Scientist: What is the starting design, and how does it sit on its target? I have a DUF493 domain-containing protein from Cyclobacteriaceae and an antibody Fv.

Target: MMKKEFNKAAFKEKLDEQTSFPALYMFKFIVPSGKEDEVRGLLPKHEVVFKESAKGTYVSATIKAMMRDSQSIIEVYERASKIEGIISL

Starting design: VH: QVQLQQSGPRLVRPSQTLSLTCAISGDSNPTYVYFKSWIRQSPSRGLEWLGRTVVGLLGNDDYAVSVKSRITVNPDTSRNQFTLQLNSVTPEDTALYYCARSGLSIETLETTAMYWGQGTLVTVSS VL: QSALTQPASVSGSPGQSITISCTGTSSEIGGNNLVSWYQQHPDKAPKVLLYEDDKRASGVSSRFSGSKSGNTASLTISGLQAEDQADYHCSSDVNLRFIVFGGGTKLTVL

This is the structural model for those sequences.
């Protein structure tokens, strides 16, 4: 199993150009139903807003968090990528 | 209305790389996440999903176990295209290859129907 | 390689109703995994009939309907017509990651 590597340098550079840290950042994910606890584990001190699809197959998750720097944002996405079926928006 | 148009060679020699391109035209909605897939069909194996790519912050690609060591699906969003690369082919890779696109609404989480390309018969033979 | 189980063939007469089954494991069809159905005429690409278990694709006749119970999904074609003679495939989207297809069913209209 090989995962496609995220271009962290390009993304970090874009974040650093557009944002003065610390800053409020909005994470948004889509996951299969049943993955809610794994998403909560990404930022345990923050509330997650979930919205379920009509048939309960998919869940969107929104987390607003004050992030110290661009690297801390990238680290959340790296942990999120381990969640099966996740789409990071 | 979305249309998928395939292109690529029809004959590939064993051990070479099979490369196919799928061009998408028609509607695209930024409030959707699109799944761009490759599927093949042969008399002995029926329809076989090979893999897909999803446009997002991470490269959220998934591949079938049977081909995951040899396959890459690459997006080209600037040309609204995506490609299949299948390395080290053998005659068992002879099949009719299809590209396809489906979607998921970010707002409602409803999915779309899957739309298929016209198919490309690829023969792997010396 | 795992595949969803479909009958190899079914037949019916014009005007009748027929049902094609698609059975998998609980991880393939059960739970919240979403099933789609496709019609394929000879030498043509598959055409989607149903998605999300029971939603008809745009332009698909209401004669086509779908259902899912437990680990089995079903496609029902009512008012069978000669042009319905084709191969029918099911698929399941598993965990937003991969798709599993059924083996296909040849429908003969007699």
């Amino acid at each position: 199993m090989m995962k496609k590597e995220f271009n962290k340098a390009a993304f970090k550079e874009k974040l650093d150009e557009q944002t003065s840290f610390p800053a409020l950042y909005m994470f948004k994910f889509i996951v299969p139903s049943g993955k809610e606890d794994e998403v909560r584990g990404l930022l345990p001190k923050h509330e997650v807003v979930f919205k379920e699809s009509a048939k309960g197959t998919y869940v969107s998750a929104t987390i607003k968090a004050m992030m110290r720097d661009s690297q801390s944002i990238i680290e959340v996405y790296e942990r999120a990528s381990k969640i099966e079926g996740i789409i990071s928006l | 209305q979305v249309q998928l148009q395939q292109s690529g060679p029809r004959l590939v020699r064993p051990s070479q790389t099979l490369s196919l391109t799928c061009a998408i035209s028609g509607d695209s909605n930024p409030t959707y996440v699109y799944f761009k897939s490759w599927i093949r069909q042969s008399p002995s194996r029926g329809l076989e999903w090979l893999g897909r790519t999803v446009v997002g912050l991470l490269g959220n690609d998934d591949y079938a176990v049977s081909v995951k060591s040899r396959i890459t699906v690459n997006p080209d969003t600037s040309r609204n295209q995506f490609t299949l690369q299948l390395n080290s082919v053998t005659p068992e890779d002879t099949a009719l290859y299809y590209c396809a696109r489906s979607g998921l609404s970010i707002e409602t989480l409803e999915t779309t129907a899957m739309y298929w390309g016209q198919g490309t018969l690829v023969t792997v033979s010396s | 390689q795992s595949a969803l189980t479909q009958p190899a063939s079914v037949s019916g007469s014009p005007g009748q109703s027929i049902t094609i089954s698609c059975t998998g494991t609980s991880s393939e069809i059960g739970g919240n995994n979403l099933v789609s159905w496709y019609q394929q005429h000879p030498d043509k690409a598959p055409k989607v009939l149903l998605y999300e278990d029971d939603k008809r694709a745009s332009g698909v006749s209401s004669r086509f309907s779908g259902s899912k119970s437990g680990n089995t999904a079903s496609l029902t074609i009512s008012g069978l017509q000669a042009e319905d003679q084709a191969d029918y495939h099911c698929s399941s989207d598993v965990n937003l990651r991969f798709i599993v297809f059924g083996g296909g069913t040849k429908l003969t209209v007699l």

Colleague: All the structures and outcomes here are computed predictions, and none comes from an assay. Numbering is sequential along each chain, with antibody residues marked heavy or light.

In CDR-H2, heavy L57 and L58 cover a patch that includes target F6, F11 and Y77, and heavy L57 forms a backbone hydrogen bond with target S88. Heavy V33 and F35 rest on target I87. In CDR-H3, heavy L104 and L109 meet target I30 and Y58. Light D54 and R97 form salt bridges with target K55 and E84, respectively.

Scientist: What does heavy L104→Y do?

Colleague: It comes out far behind in the prediction. Leucine sits against target I30 and Y58, whereas the tyrosine variant has no reliable pose. The ring may be too bulky there.

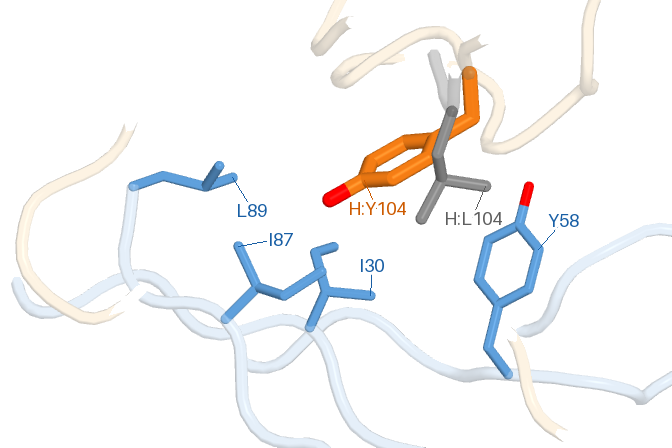
Heavy L104→Y near target I30, Y58, I87 and L89, with the old side chain gray, the new one orange and target residues blue. Throughout, dashed lines are the polar contacts of just the one model drawn; a bond that most other predictions lack is treated as absent in the text.

Scientist: And heavy L104→F with light N32→Y and light L96→M?

Colleague: The modelled interface deteriorates. Heavy F104 keeps target I30 but loses Y58, and light Y32 gives up the hydrogen bonds to target G56 and T57. Light M96 trades target V31 and P32 for I30. The lost bonds may matter, but no single swap can be blamed.

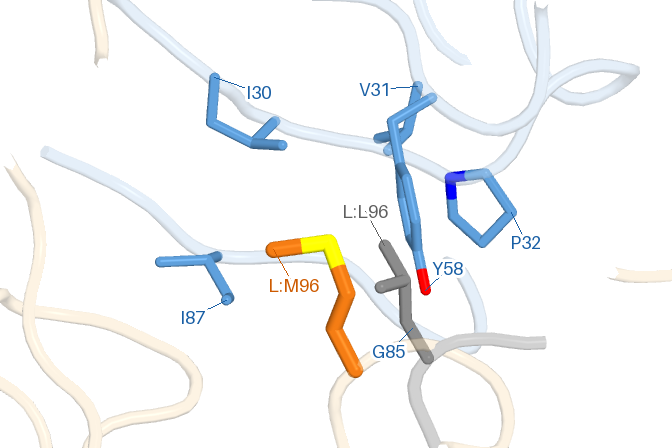
Light L96→M near target I30, V31, P32 and Y58.

Scientist: What about heavy L104→W?

Colleague: By the model, it is much less likely to bind. The leucine's packing against target I30 and Y58 gives way to an uncertain placement. Tryptophan is larger still than tyrosine, which again suggests limited room.

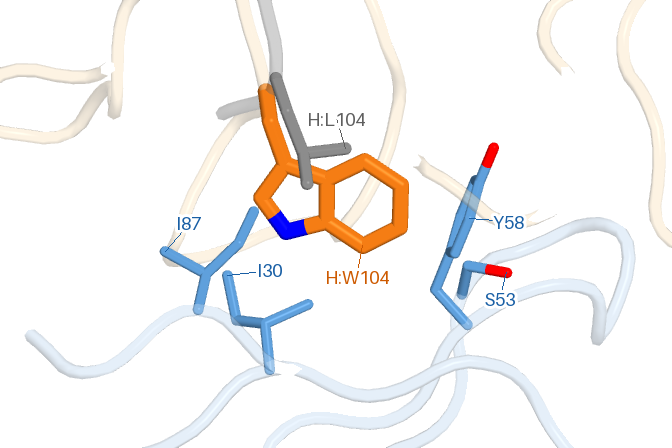
Heavy L104→W beside target I30, S53, Y58 and I87.

Scientist: How does heavy L109→Y fare?

Colleague: The prediction puts it far behind. Leucine nestles among target I30, E52, S53 and Y58 through S60, and with tyrosine no dependable pose emerges. Such a closely surrounded site probably cannot take a long, rigid ring.

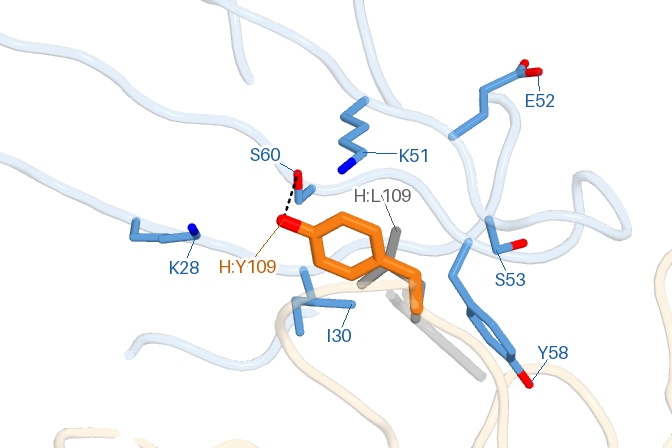
Heavy L109→Y among target I30, E52, S53, Y58 and S60.

Scientist: What happens with heavy G56→A?

Colleague: The modelled interface improves, and this variant becomes the baseline. Glycine only grazes target S88, while alanine lightly brushes target I87, S88 and L89. Heavy Y63 also picks up target M2. The methyl group may fill a little space or steady the loop, since alanine allows fewer backbone shapes.

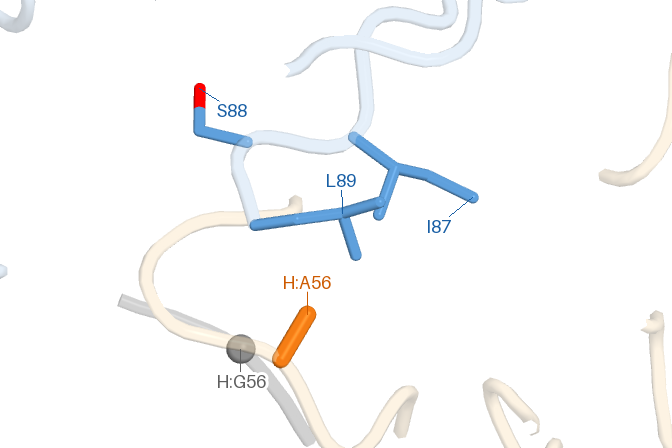
Heavy G56→A beside target I87, S88 and L89.

Scientist: Take heavy V33→A, heavy G59→I and light L34→K together.

Colleague: That variant falls far behind the baseline in the prediction. Beforehand, heavy V33 covers target I87, heavy G59 skims target K4 and I86, and light L34 leans on target Y58. Afterwards the pose is too uncertain to read. Lost hydrophobic packing or crowding could be responsible.

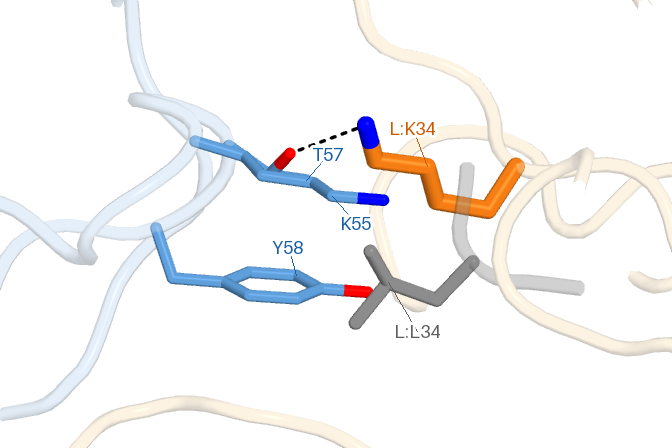
Light L34→K near target K55, T57 and Y58.

Scientist: What of heavy L58→Y, heavy D61→W and light L34→Q?

Colleague: Binding is less likely, by the model. Heavy Y58 adds target Y77 to the leucine's contacts, heavy W61 stays against target K4, and light Q34 touches target T57 as well as Y58. However, light N32 loses its hydrogen bond to target G56. That loss, or removing a negative charge beside lysine, may outweigh the added packing.

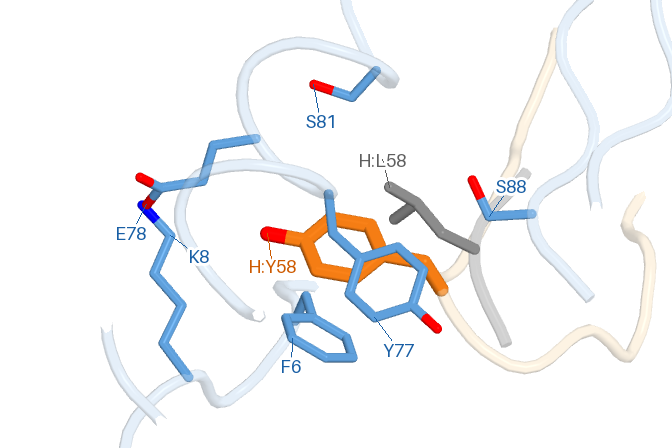
Heavy L58→Y near target F6, Y77, S81 and S88.

Scientist: How about heavy L57→I?

Colleague: The prediction is about level, so the baseline stays. Isoleucine keeps target F11, Y77 and L89 and the backbone bond to S88. It adds target F6, while light N32 loses its bond to target G56. The patch seems to accept either branching pattern.

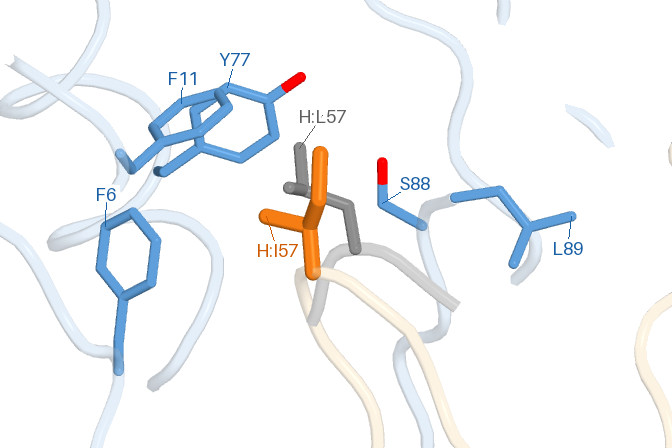
Heavy L57→I among target F6, F11, Y77, S88 and L89.

Scientist: And heavy L57→T, heavy L58→D and light N32→H?

Colleague: The modelled interface deteriorates sharply. The old residues cover the aromatic patch and hydrogen-bond to target S88, G56 and T57, but the new ones cannot be placed with confidence. Burying aspartate's charge beside target F6 could be costly, though this variant does not isolate it.

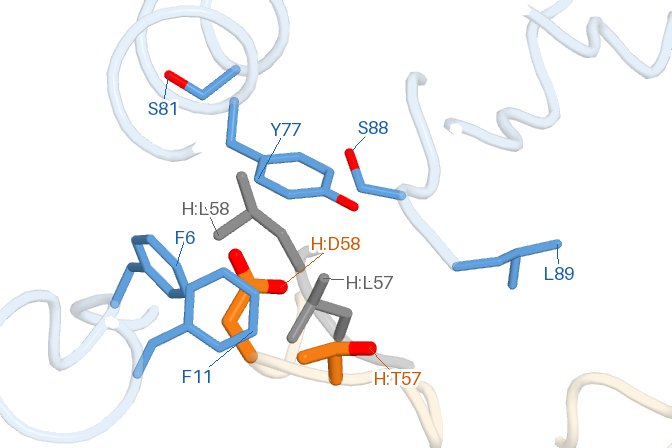
Heavy L58→D and L57→T, laid onto the earlier design's pose, near target F6, F11, Y77 and S88.

Scientist: What does heavy L58→F do alone?

Colleague: It is about as likely to bind as the baseline, by the model, and is not kept. Phenylalanine retains target F6 and the backbone bond, exchanging packing against target S81 for Y77 and S88. Elsewhere, heavy L109 loses target Y58. A ring apparently fits here without net benefit.

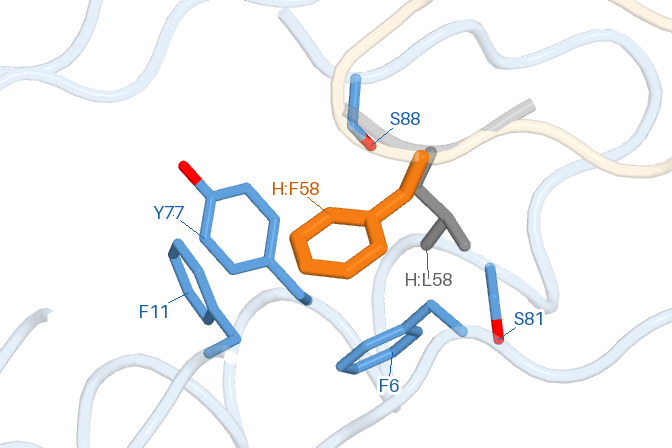
Heavy L58→F beside target F6, Y77, S81 and S88.

Scientist: Suppose the swaps are heavy L57→Y, heavy D61→E and light D54→W.

Colleague: They come out far behind in the prediction, with no trustworthy pose. Tryptophan cannot reproduce light D54's salt bridge to target K55, and tyrosine may crowd heavy L57's site by target F11 and Y77. Glutamate preserves the charge of heavy D61, which lies against target K4. Their separate effects are unknown.

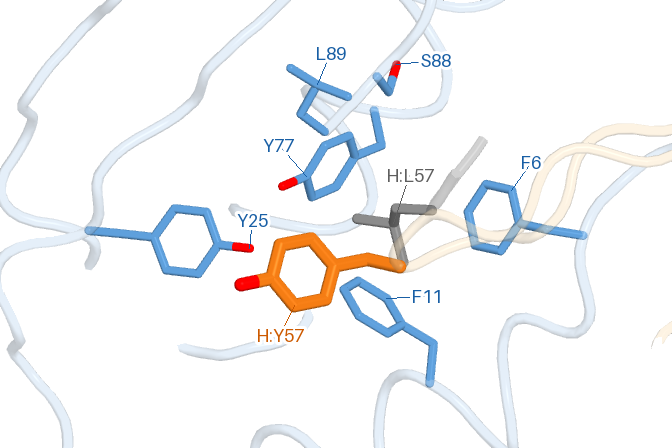
Heavy L57→Y near target F6, F11, Y25, Y77 and L89.

Scientist: What comes of light R97→M?

Colleague: The prediction hardly moves, and arginine stays. Methionine still lies against target E84 but loses the salt bridge and the contact with target M1. That charge pair seems to add little, perhaps because water competes for both partners.

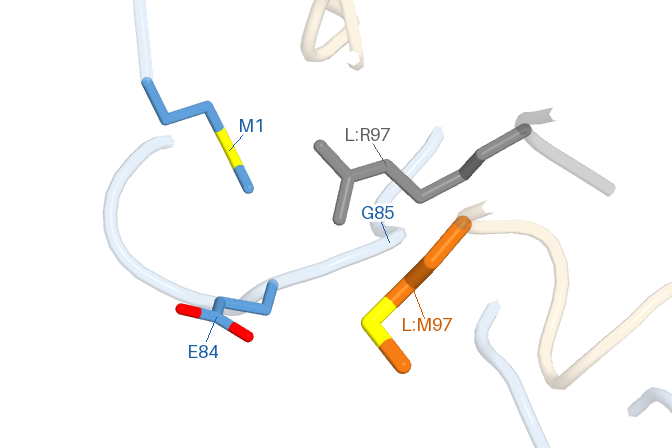
Light R97→M near target M1, E84 and G85.

Scientist: And heavy L104→V?

Colleague: It comes out ahead in the prediction and joins heavy A56 in the baseline. Valine touches target I30 and Y58 just as leucine does. Elsewhere, heavy L57 gains target F6, and heavy L58 gains target F29 and A80. A smaller side chain may let the antibody settle closer, consistent with how the aromatic variants fare at this position.

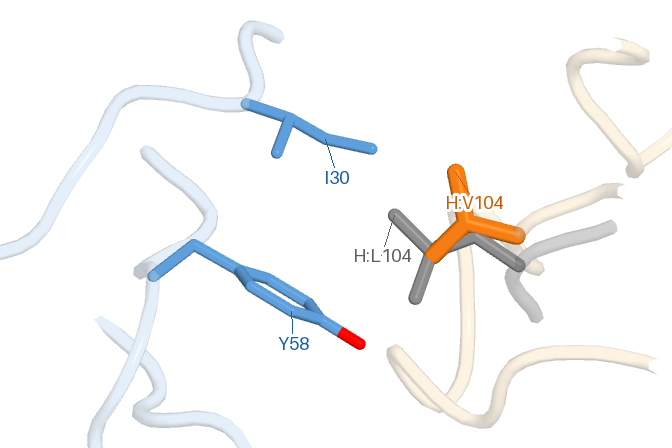
Heavy L104→V beside target I30 and Y58.

Scientist: What about heavy G59→R, light D93→L and light L96→G?

Colleague: The modelled interface improves greatly, and all three swaps enter the baseline. The pose shifts. Where light L96 packs against target Y58, glycine now hydrogen-bonds to it through the backbone. Light L93 grazes the same tyrosine, whereas aspartate has no steady contact. Heavy V54 gains target I87, and heavy N60 bonds to the backbone of target I86, although some contacts go, including heavy L57's with target F6.

Removing the leucine side chain may permit this new seating, but the credit belongs to the set. Heavy R59 presses against target K4, which glycine only skims, and heavy D62 nears target E84. Both pair like charges, so those charges do not explain the gain.

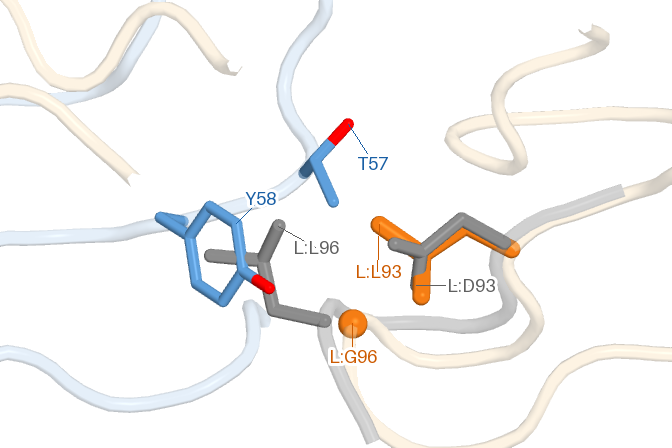
Light L96→G and D93→L near target T57 and Y58, with the old binder laid onto the new pose.

Scientist: How does heavy D61→Q compare?

Colleague: It roughly ties in the prediction and is not carried forward. Aspartate now only brushes target K3, and glutamine makes no lasting contact, so the position looks peripheral. Heavy L58 loses target Y77, while heavy D62 is no longer close to target E84.

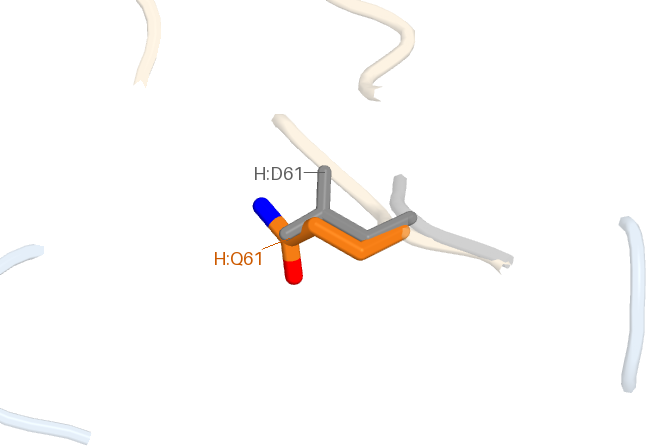
Heavy D61→Q, with no target residue close enough to be drawn.

Scientist: And heavy L57→I, heavy N60→R and light N32→K?

Colleague: The modelled interface is about as good as before, so the baseline holds. Heavy I57 keeps the leucine's contacts. Heavy R60 extends its hydrogen bonding from the backbone of target I86 to those of S81 and I83. Light K32 exchanges the bond to target G56 for one to S33 and a salt bridge with target E52. The cost of dehydrating and ordering long, charged side chains may cancel these gains.

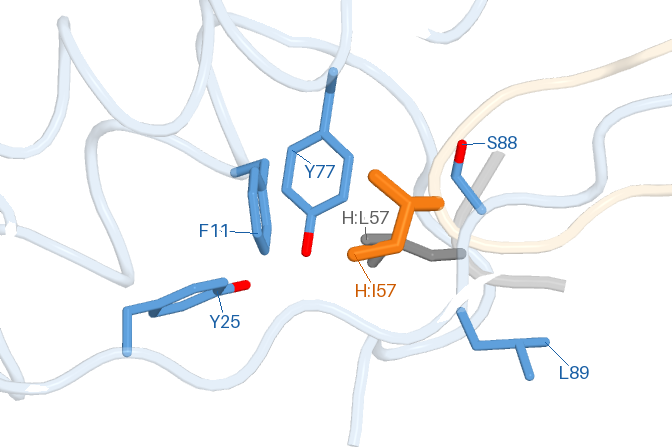
Heavy L57→I near target F11, Y25, Y77, S88 and L89.

Scientist: What does heavy L57→T do by itself?

Colleague: Binding is about equally likely, by the model, and leucine stays. Threonine keeps target F11 and Y77 and the backbone bond to S88. It replaces packing against target L89 with a hydrogen bond to that residue's backbone, while heavy A56 takes up the packing. This points toward the other swaps in the earlier threonine variant, though the baseline differs.

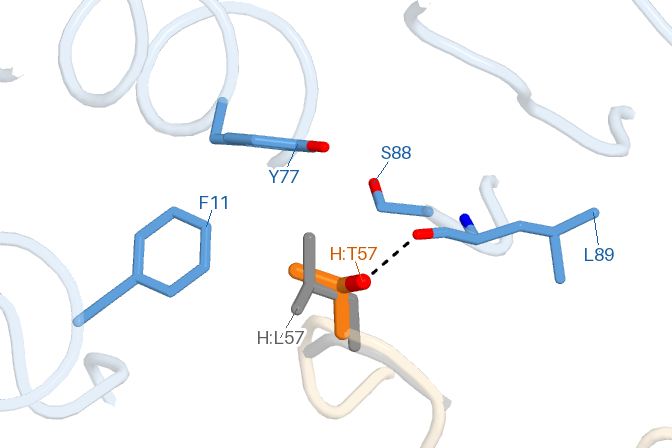
Heavy L57→T beside target F11, Y77, S88 and L89.

Scientist: Which design is best overall?

Colleague: The one carrying heavy G56→A, G59→R and L104→V with light D93→L and L96→G. It comes out far ahead of the start in the prediction, with a confidently modelled interface.

Its sequence: VH: QVQLQQSGPRLVRPSQTLSLTCAISGDSNPTYVYFKSWIRQSPSRGLEWLGRTVVALLRNDDYAVSVKSRITVNPDTSRNQFTLQLNSVTPEDTALYYCARSGVSIETLETTAMYWGQGTLVTVSS VL: QSALTQPASVSGSPGQSITISCTGTSSEIGGNNLVSWYQQHPDKAPKVLLYEDDKRASGVSSRFSGSKSGNTASLTISGLQAEDQADYHCSSLVNGRFIVFGGGTKLTVL

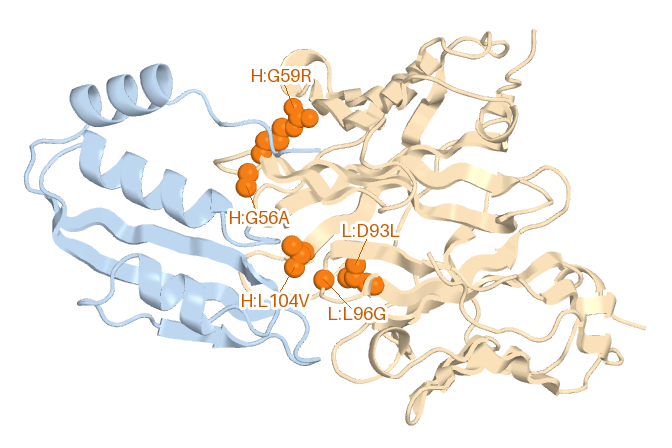
The whole final complex, with the target pale blue, the binder pale orange and side chains that differ from the start as orange spheres.

Scientist: So what does this target want from a binder?

Colleague: The predictions favor compact aliphatic side chains around target I30 and Y58, with valine at heavy 104 and leucine at heavy 109. Heavy V33, F35 and V54 cover target I87, with alanine preferred over glycine at heavy 56. Heavy 57 and 58 cover target F6, F11 and Y77 and supply backbone bonding to S88. Leucine suits both, with isoleucine or threonine tolerated at heavy 57 and phenylalanine at heavy 58.

In the favored pose, light N32 hydrogen-bonds to target G56 and T57, and acidic light D53 and D54 pair with target K55. Light G96, light L93 and heavy R59 are supported only as a group.

The predictions argue against tyrosine or tryptophan at heavy 104 and tyrosine at heavy 109. More tentatively, they discourage a charge at heavy 58 or a bulky replacement for light D54. Extra polar contacts alone do not ensure better predicted binding.